Changing a nanobody against a four-helix bundle copper-binding protein

A histidine lying beside a cysteine and a patch of alanines marked the site on the target, a four-helix bundle copper-binding protein. Around it stretched a mostly helical surface rich in charged side chains. The binder was a nanobody of 117 residues, numbered here sequentially along the chain rather than by an antibody scheme. All structures were predicted, and every effect on binding was computed from them rather than measured.

Target sequence: MRTQDKELIRKLADCAAACHACAVACLEEENVKKMAECIRLDLDCSSSCENAIGYVSRGSRYVNEIVKQCSVISKACEEECRKHDSDHCQACADACHACHQACEAFV

Starting nanobody: EVQLVESGGGLVQPGGSLTLSCAASGFTVSIYLMAWYRQAPGKKRELVAYIYNDGSIDYMKSVKGRFTISRDNAKNSVYLQMNSLRAEDTAVYYCAAIEFARAKSYWGQGTLVTVSS

In silico complex, binder last:
């Protein structure tokens, strides 16, 4: 497995974890309805990142398509999380930013 | 207990240089994403640079080529070398550690950088 693949897998894993943690933290907020779009994108992004790990690890012929999709979703998640001042949203946005950059560098 | 202490801020002329330091305790700086943020008066806090646990680095566009983030594991510290400073770089600079698994950030108290003639 290439060094580039290992680096991407680390960022995908960290992004997935941050998105899961952020979604749960958003459910703990006083105004959960305000956080609904953030939660939705957290779930989409974590699922996309977890799926991409498999494609990268297998060296799938479809890896670029999947990583490109993950790049789009992680950017959207970053942008939504940046709208919220809470620590969990900002931390998740940082993870999604790093993931997006790694996805872009990969394809 | 996680603590971050920034130092090295001060008054500097446009075009000048400063080095900011961030001493960490309660964790090893190589295990988290370490970042520098800044907040100018009346503006939102913004990411300046980060160094990831695998050593990968990124910079915001306006500081790329002028600022350098680095990590010294032996001193458990992170640095921001700021060159070619401009008035718009005036801000309080914060060191941050990002724990992704808990979606949590740890922050220092900040150090003021003023770029003025």
């Amino acid at each position: 497995m290439r060094t580039q693949d290992k680096e991407l897998i680390r960022k995908l894993a960290d992004c997935a974890a941050a998105c899961h943690a952020c979604a749960v933290a958003c459910l703990e907020e006083e105004n959960v309805k305000k956080m609904a779009e953030c939660i939705r994108l957290d779930l989409d992004c974590s699922s996309s990142c977890e799926n991409a790990i498999g494609y990268v690890s297998r060296g799938s012929r479809y890896v670029n398509e999947i990583v490109k999709q993950c790049s789009v979703i992680s950017k959207a998640c970053e942008e939504e999380c940046r709208k919220h001042d809470s620590d969990h949203c900002q931390a998740c946005a940082d993870a999604c930013h790093a993931c997006h950059q790694a996805c872009e560098a990969f394809v | 207990e996680v603590q971050l202490v920034e130092s090295g801020g001060g008054l500097v002329q446009p075009g000048g240089s400063l080095t900011l330091s961030c001493a960490a305790s309660g964790f090893t700086v190589s295990i988290y994403l370490m970042a520098w943020y800044r907040q100018a008066p009346g503006k939102k806090r913004e990411l300046v640079a980060y160094i990831y646990n695998d050593g990968s680095i990124d910079y915001m566009k306006s500081v790329k080529g002028r600022f350098t983030i680095s990590r010294d594991n032996a001193k458990n510290s992170v640095y921001l070398q700021m060159n070619s400073l401009r008035a718009e770089d005036t801000a309080v600079y914060y060191c941050a550690a990002i724990e992704f698994a808990r979606a949590k950030s740890y922050w220092g108290q900040g150090t003021l950088v003023t770029v003025s003639s």

Each trial altered the best design so far, called the template. The nanobody's three binding loops are CDR1, CDR2 and CDR3, and the rest is its framework.

The first trial made A103→V in CDR3, and the variant lost to the template on predicted affinity. The alanine had nestled against target A21, C22 and H88, its backbone hydrogen-bonded to that of H88. The valine variant could not be placed reliably, which suggested that a branched side chain hindered so close an approach.

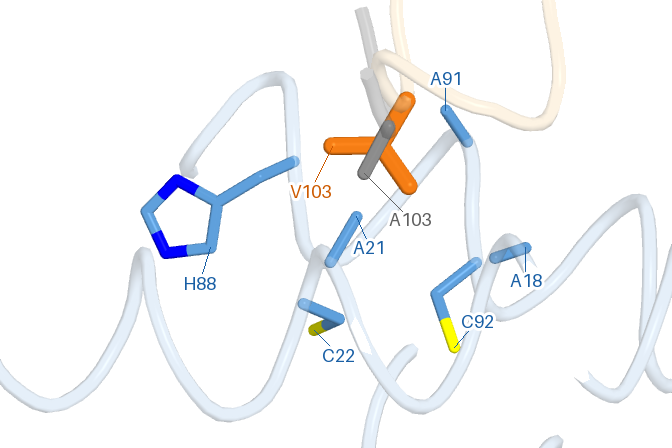
A103→V near target A21, C22 and H88, with the old side chain gray, the new one orange and target residues blue. Dashes in these pictures mark polar contacts in a single prediction; some don't hold up in repeat predictions, and the text doesn't count them.

With A103→I at the same position, predicted affinity went down. Isoleucine branches like valine and is one carbon larger, and again no dependable model of the complex emerged.

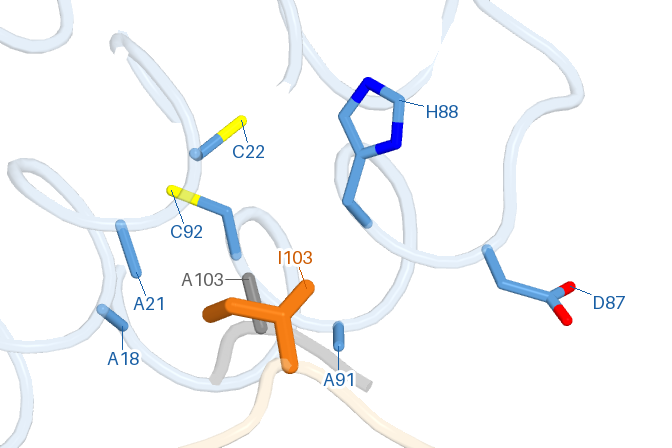
A103→I near target A21, C22, D87 and H88.

F100→I in CDR3 was predicted to leave the binder about as potent as the template, and was not kept. The phenylalanine had covered target D14, A18 and A95, whereas isoleucine rested only on D14. A smaller hydrophobic side chain apparently sufficed.

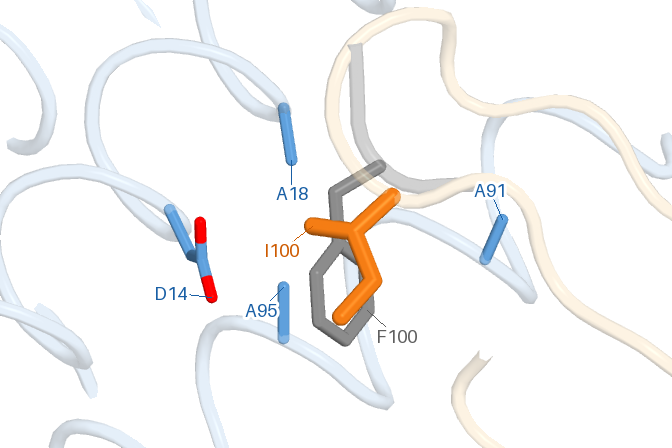
F100→I with target D14, A18, A91 and A95.

The Y50→S variant, altered in CDR2, seemed from the modelling to bind less strongly than the template. The tyrosine had only grazed target H97 and A98, yet with serine the binding arrangement became uncertain. Those light contacts hardly explained the loss, though the ring may have supported neighbouring binder residues.

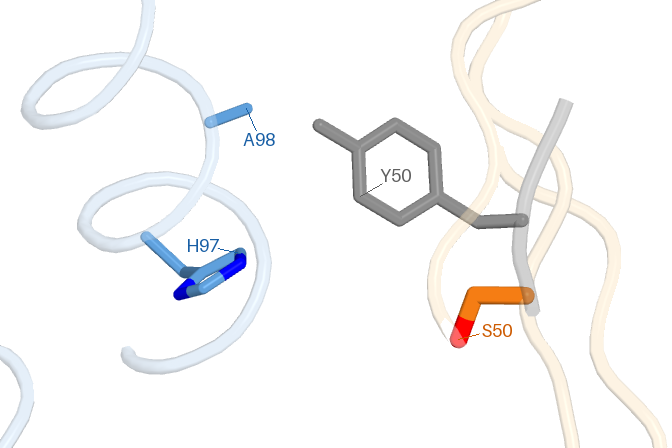
Y50→S beside target H97 and A98.

D58→E, also in CDR2, roughly matched the template in predicted binding. The aspartate had formed a hydrogen bond with target H97. Glutamate offers the same charge on a longer arm, but the model was too uncertain to show whether that bond survived. Aspartate stayed.

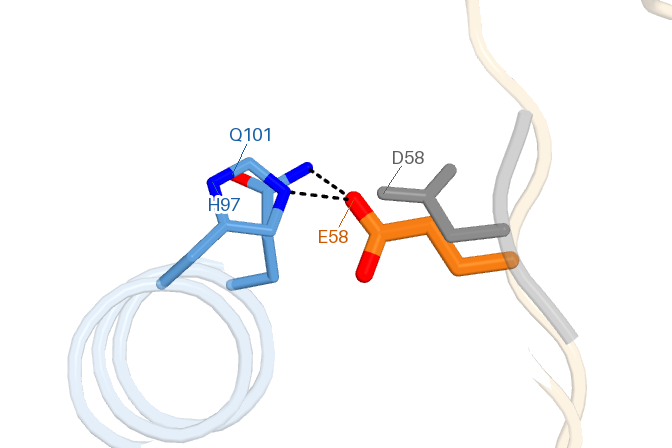
D58→E beside target H97 and Q101.

Against the template, A101→I in CDR3 lost on computed affinity. The alanine had brushed target A17 and A21, and the isoleucine variant found no convincing placement. A light contact does not necessarily mean there is room for more bulk.

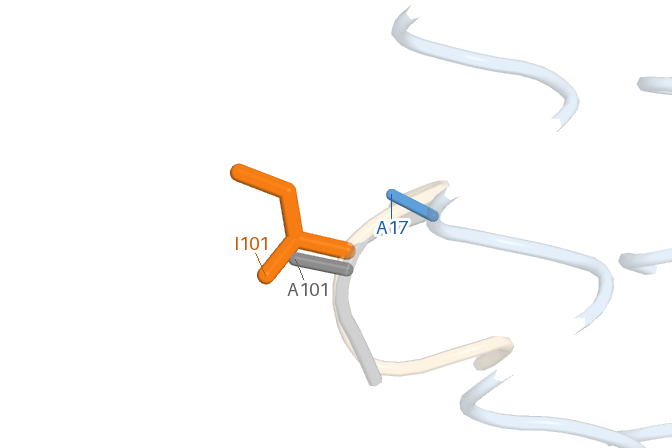
A101→I beside target A17.

A103→W sent predicted affinity down. The largest side chain replaced a methyl group tucked against target A21, C22 and H88, and no trustworthy structure resulted. As with valine and isoleucine, crowding was a plausible cause.

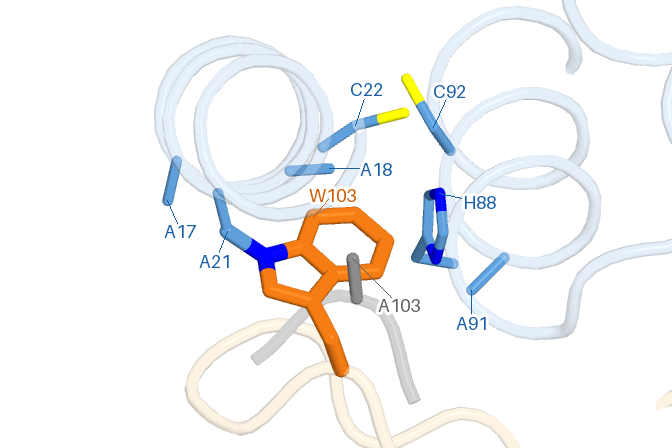
A103→W among target A17, A18, A21, C22 and H88.

L33→F in CDR1 was expected to make the binder more potent. The leucine had made no lasting contact, while phenylalanine lay against target D94, already a hydrogen-bond partner of the binder's framework Y37. The broad ring probably bridged a gap that leucine left open. This variant became the template.

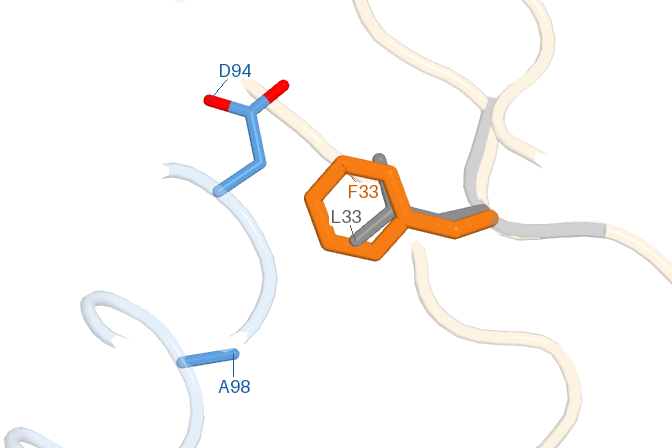
L33→F with target D94 and A98.

The S56→T variant in CDR2 appeared, as modelled, to bind about as strongly as the new template. Threonine preserved the serine's hydrogen bond to target K11 and added packing against that lysine, while binder L47 settled against target R82. The extra contacts brought no clear advantage, so the template was unchanged.

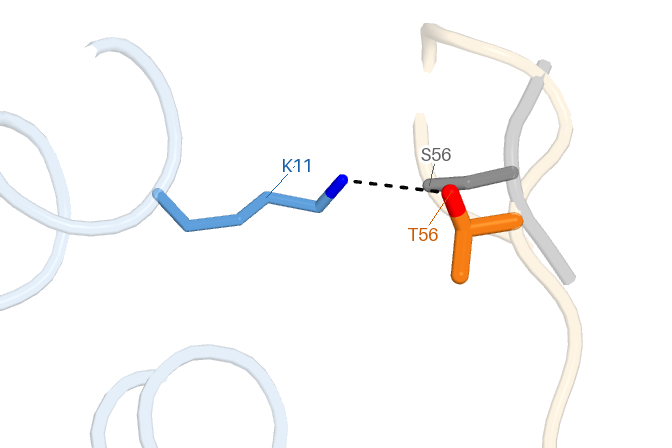
S56→T beside target K11.

S105→T in CDR3 outperformed the template in predicted binding and was carried forward. Serine had scarcely reached target D87 and A91, but threonine sat against D87. The binder's framework W107 also gained packing and a hydrogen bond with D87, so the added methyl group may have helped seat this whole stretch.

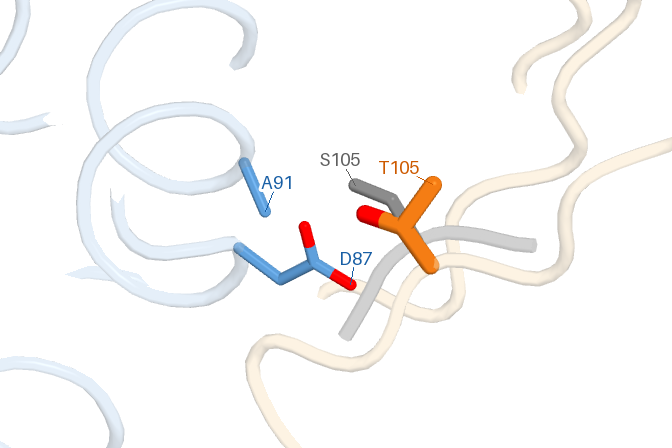
S105→T with target D87 and A91.

The CDR2 pair N53→T and S56→T beat the template on predicted affinity, and both were kept. Binder N53 had leaned on target R10, which T53 only skimmed, while T56 again added packing to its hydrogen bond with target K11. S56→T alone had tied on an earlier template, hinting at a role for T53 or for the combination, but N53→T was never tried alone.

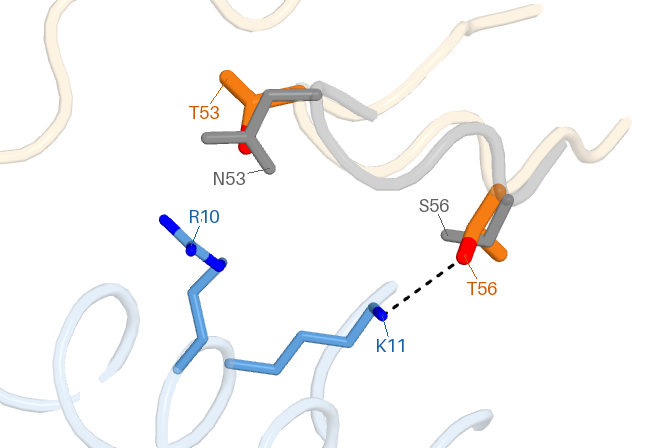
N53→T and S56→T with target R10 and K11.

A103→V was then tried on the updated template, and predicted affinity fell sharply. Alanine here touched target A21 and H88, and valine added A18 and C22. However, binder T105 and W107 both lost their packing against target D87. The larger residue seemed to gain local contacts by levering its neighbours away.

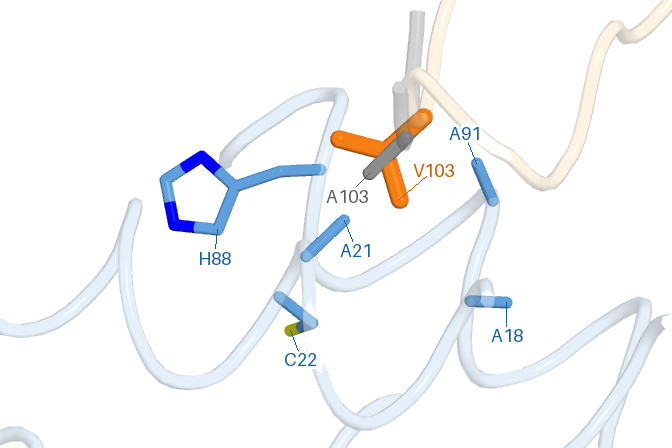
A103→V among target A18, A21, C22, H88 and A91.

Together, F33→H in CDR1 and Y52→M in CDR2 were predicted to make the binder far less potent. Histidine hardly reached target D94. Methionine retained the tyrosine's contacts with target K11 and A98, but lost R10 and the hydrogen bond to D14. Packing also vanished between binder Y50 and target A98, and between binder I98 and target D94, although binder D54 was no longer close to the like charge of target E7. Neither substitution could be blamed separately.

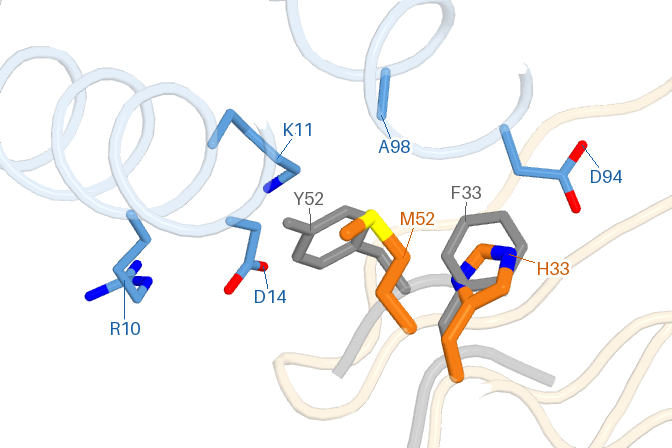
F33→H and Y52→M with target R10, K11, D14, D94 and A98.

The I31→S variant in CDR1 seemed, by computation, to bind more strongly, and it became the template. Neither residue made steady contact with the target, so the contacts did not explain the gain. A small polar side chain may simply have suited the loop better.

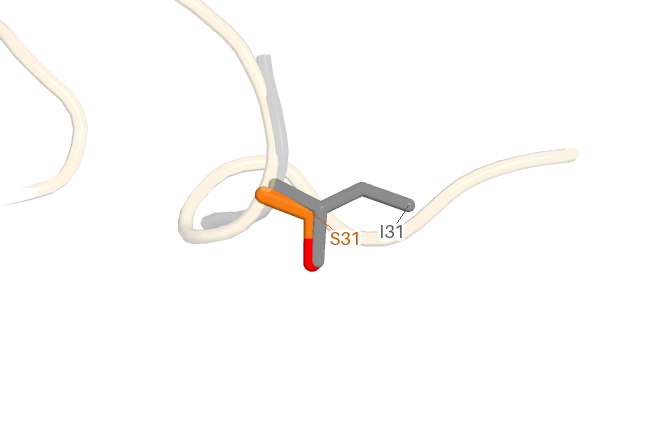
I31→S, with no target residue close enough to be drawn.

Y52→F fell far short of the template in predicted binding. Phenylalanine still lay against target R10, K11 and A98, and against D14 too, but lacked the hydroxyl needed for the hydrogen bond to D14. Covering a carboxylate without offering it a polar partner is generally costly, and probably was here.

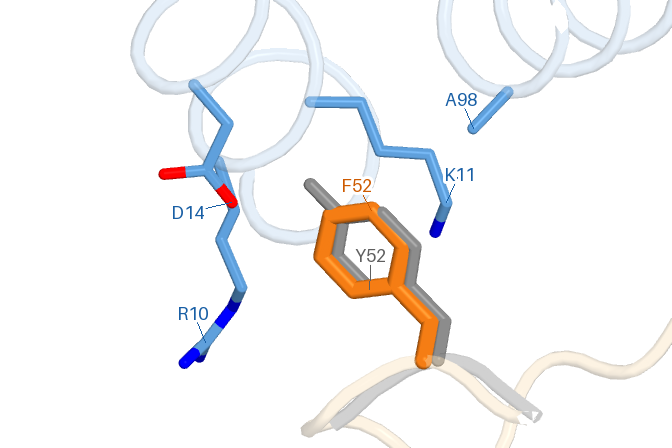
Y52→F with target R10, K11, D14 and A98.

Against the template, D54→L in CDR2 lost heavily on predicted affinity. The aspartate had formed a salt bridge with target K11 while sitting near the negative target E7. Leucine removed the charge behind both attraction and repulsion, and the complex could no longer be modelled with confidence. The salt bridge likely mattered more than the repulsion.

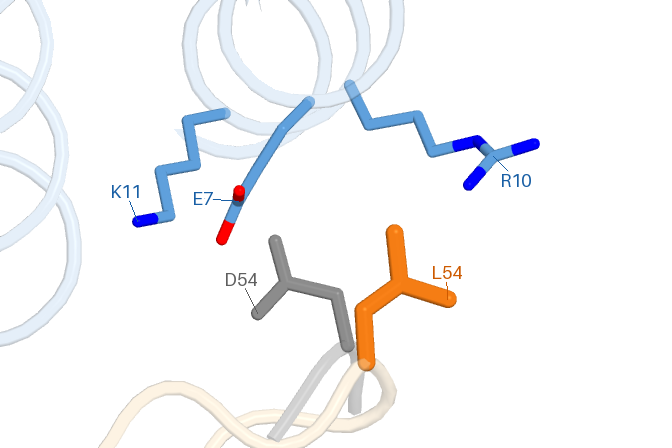
D54→L with target E7, R10 and K11.

With F100→N in CDR3, computed affinity dropped steeply. The ring had spanned target D14, A18, D94 and A95, and the asparagine variant had no reliable binding arrangement. Since isoleucine had been tolerated earlier, this alanine-lined patch seemed to need a hydrophobic partner more than an aromatic one.

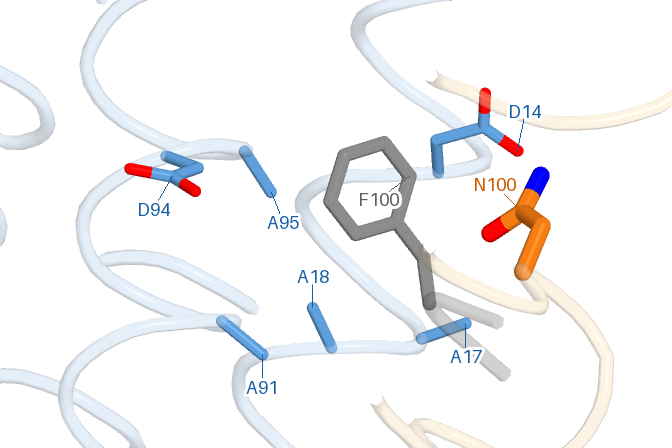
F100→N laid onto the earlier design's pose, with target D14, A18, D94 and A95.

Y52→D was predicted to leave the binder less potent than the template. Aspartate gained a salt bridge with target K11, but gave up the ring's packing and put a negative charge beside target D14 in place of the hydrogen bond. Binder L47 and T56 also lost their packing against target D94 and K11, respectively. The salt bridge may explain why the loss was milder than with phenylalanine.

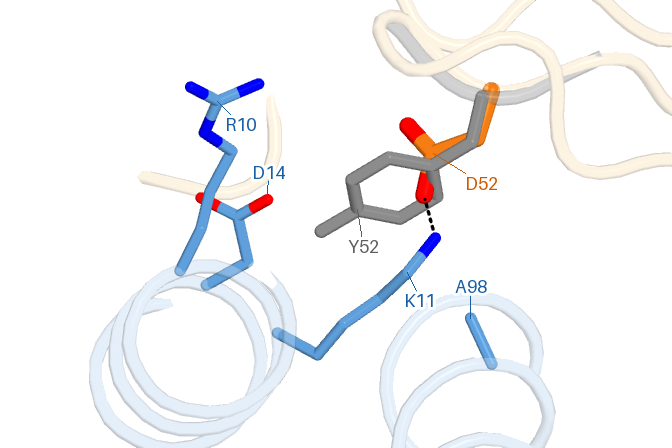
Y52→D with target R10, K11, D14 and A98.

The best design overall carried I31→S, L33→F, N53→T, S56→T and S105→T. Its predicted binding was far better than that of the starting nanobody, and its interface was modelled with confidence.

Final nanobody: EVQLVESGGGLVQPGGSLTLSCAASGFTVSSYFMAWYRQAPGKKRELVAYIYTDGTIDYMKSVKGRFTISRDNAKNSVYLQMNSLRAEDTAVYYCAAIEFARAKTYWGQGTLVTVSS

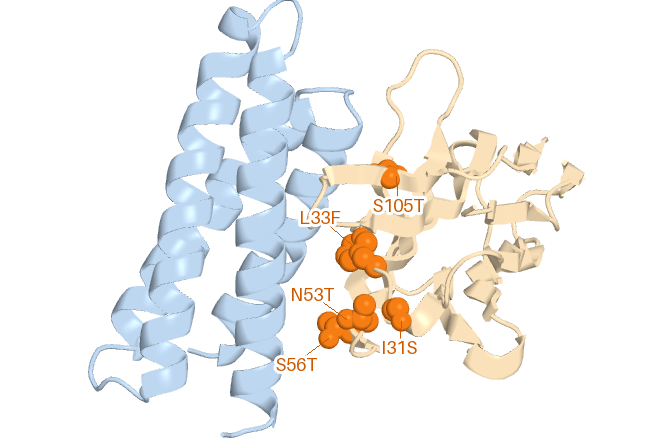
The whole final complex, with the target pale blue, the binder pale orange and the side chains that differ from the start as orange spheres.

The predictions favored a binder that met the target's alanine patch with a hydrophobic residue at position 100 and small alanines at 101 and 103. On the surrounding polar surface they favored specific partners: binder Y52 with its hydroxyl on target D14, binder D54 and T56 on target K11, and an acidic residue at 58, where aspartate bonded to target H97. Rings were preferred at binder 33 and 50, against target D94 and against H97 and A98, as was threonine at 105, which joined binder W107 on target D87. Serine at 31 and threonine at 53, the latter alongside T56, were favored for less evident reasons. The framework added untested contacts, from Y37 to target D94, K44 to target D85, and L47 to target R82 and D94.

The predictions disfavored added bulk at binder 101 or 103, a small polar residue at 50 or 100, a leucine in place of the charge at 54, and every replacement tried for Y52.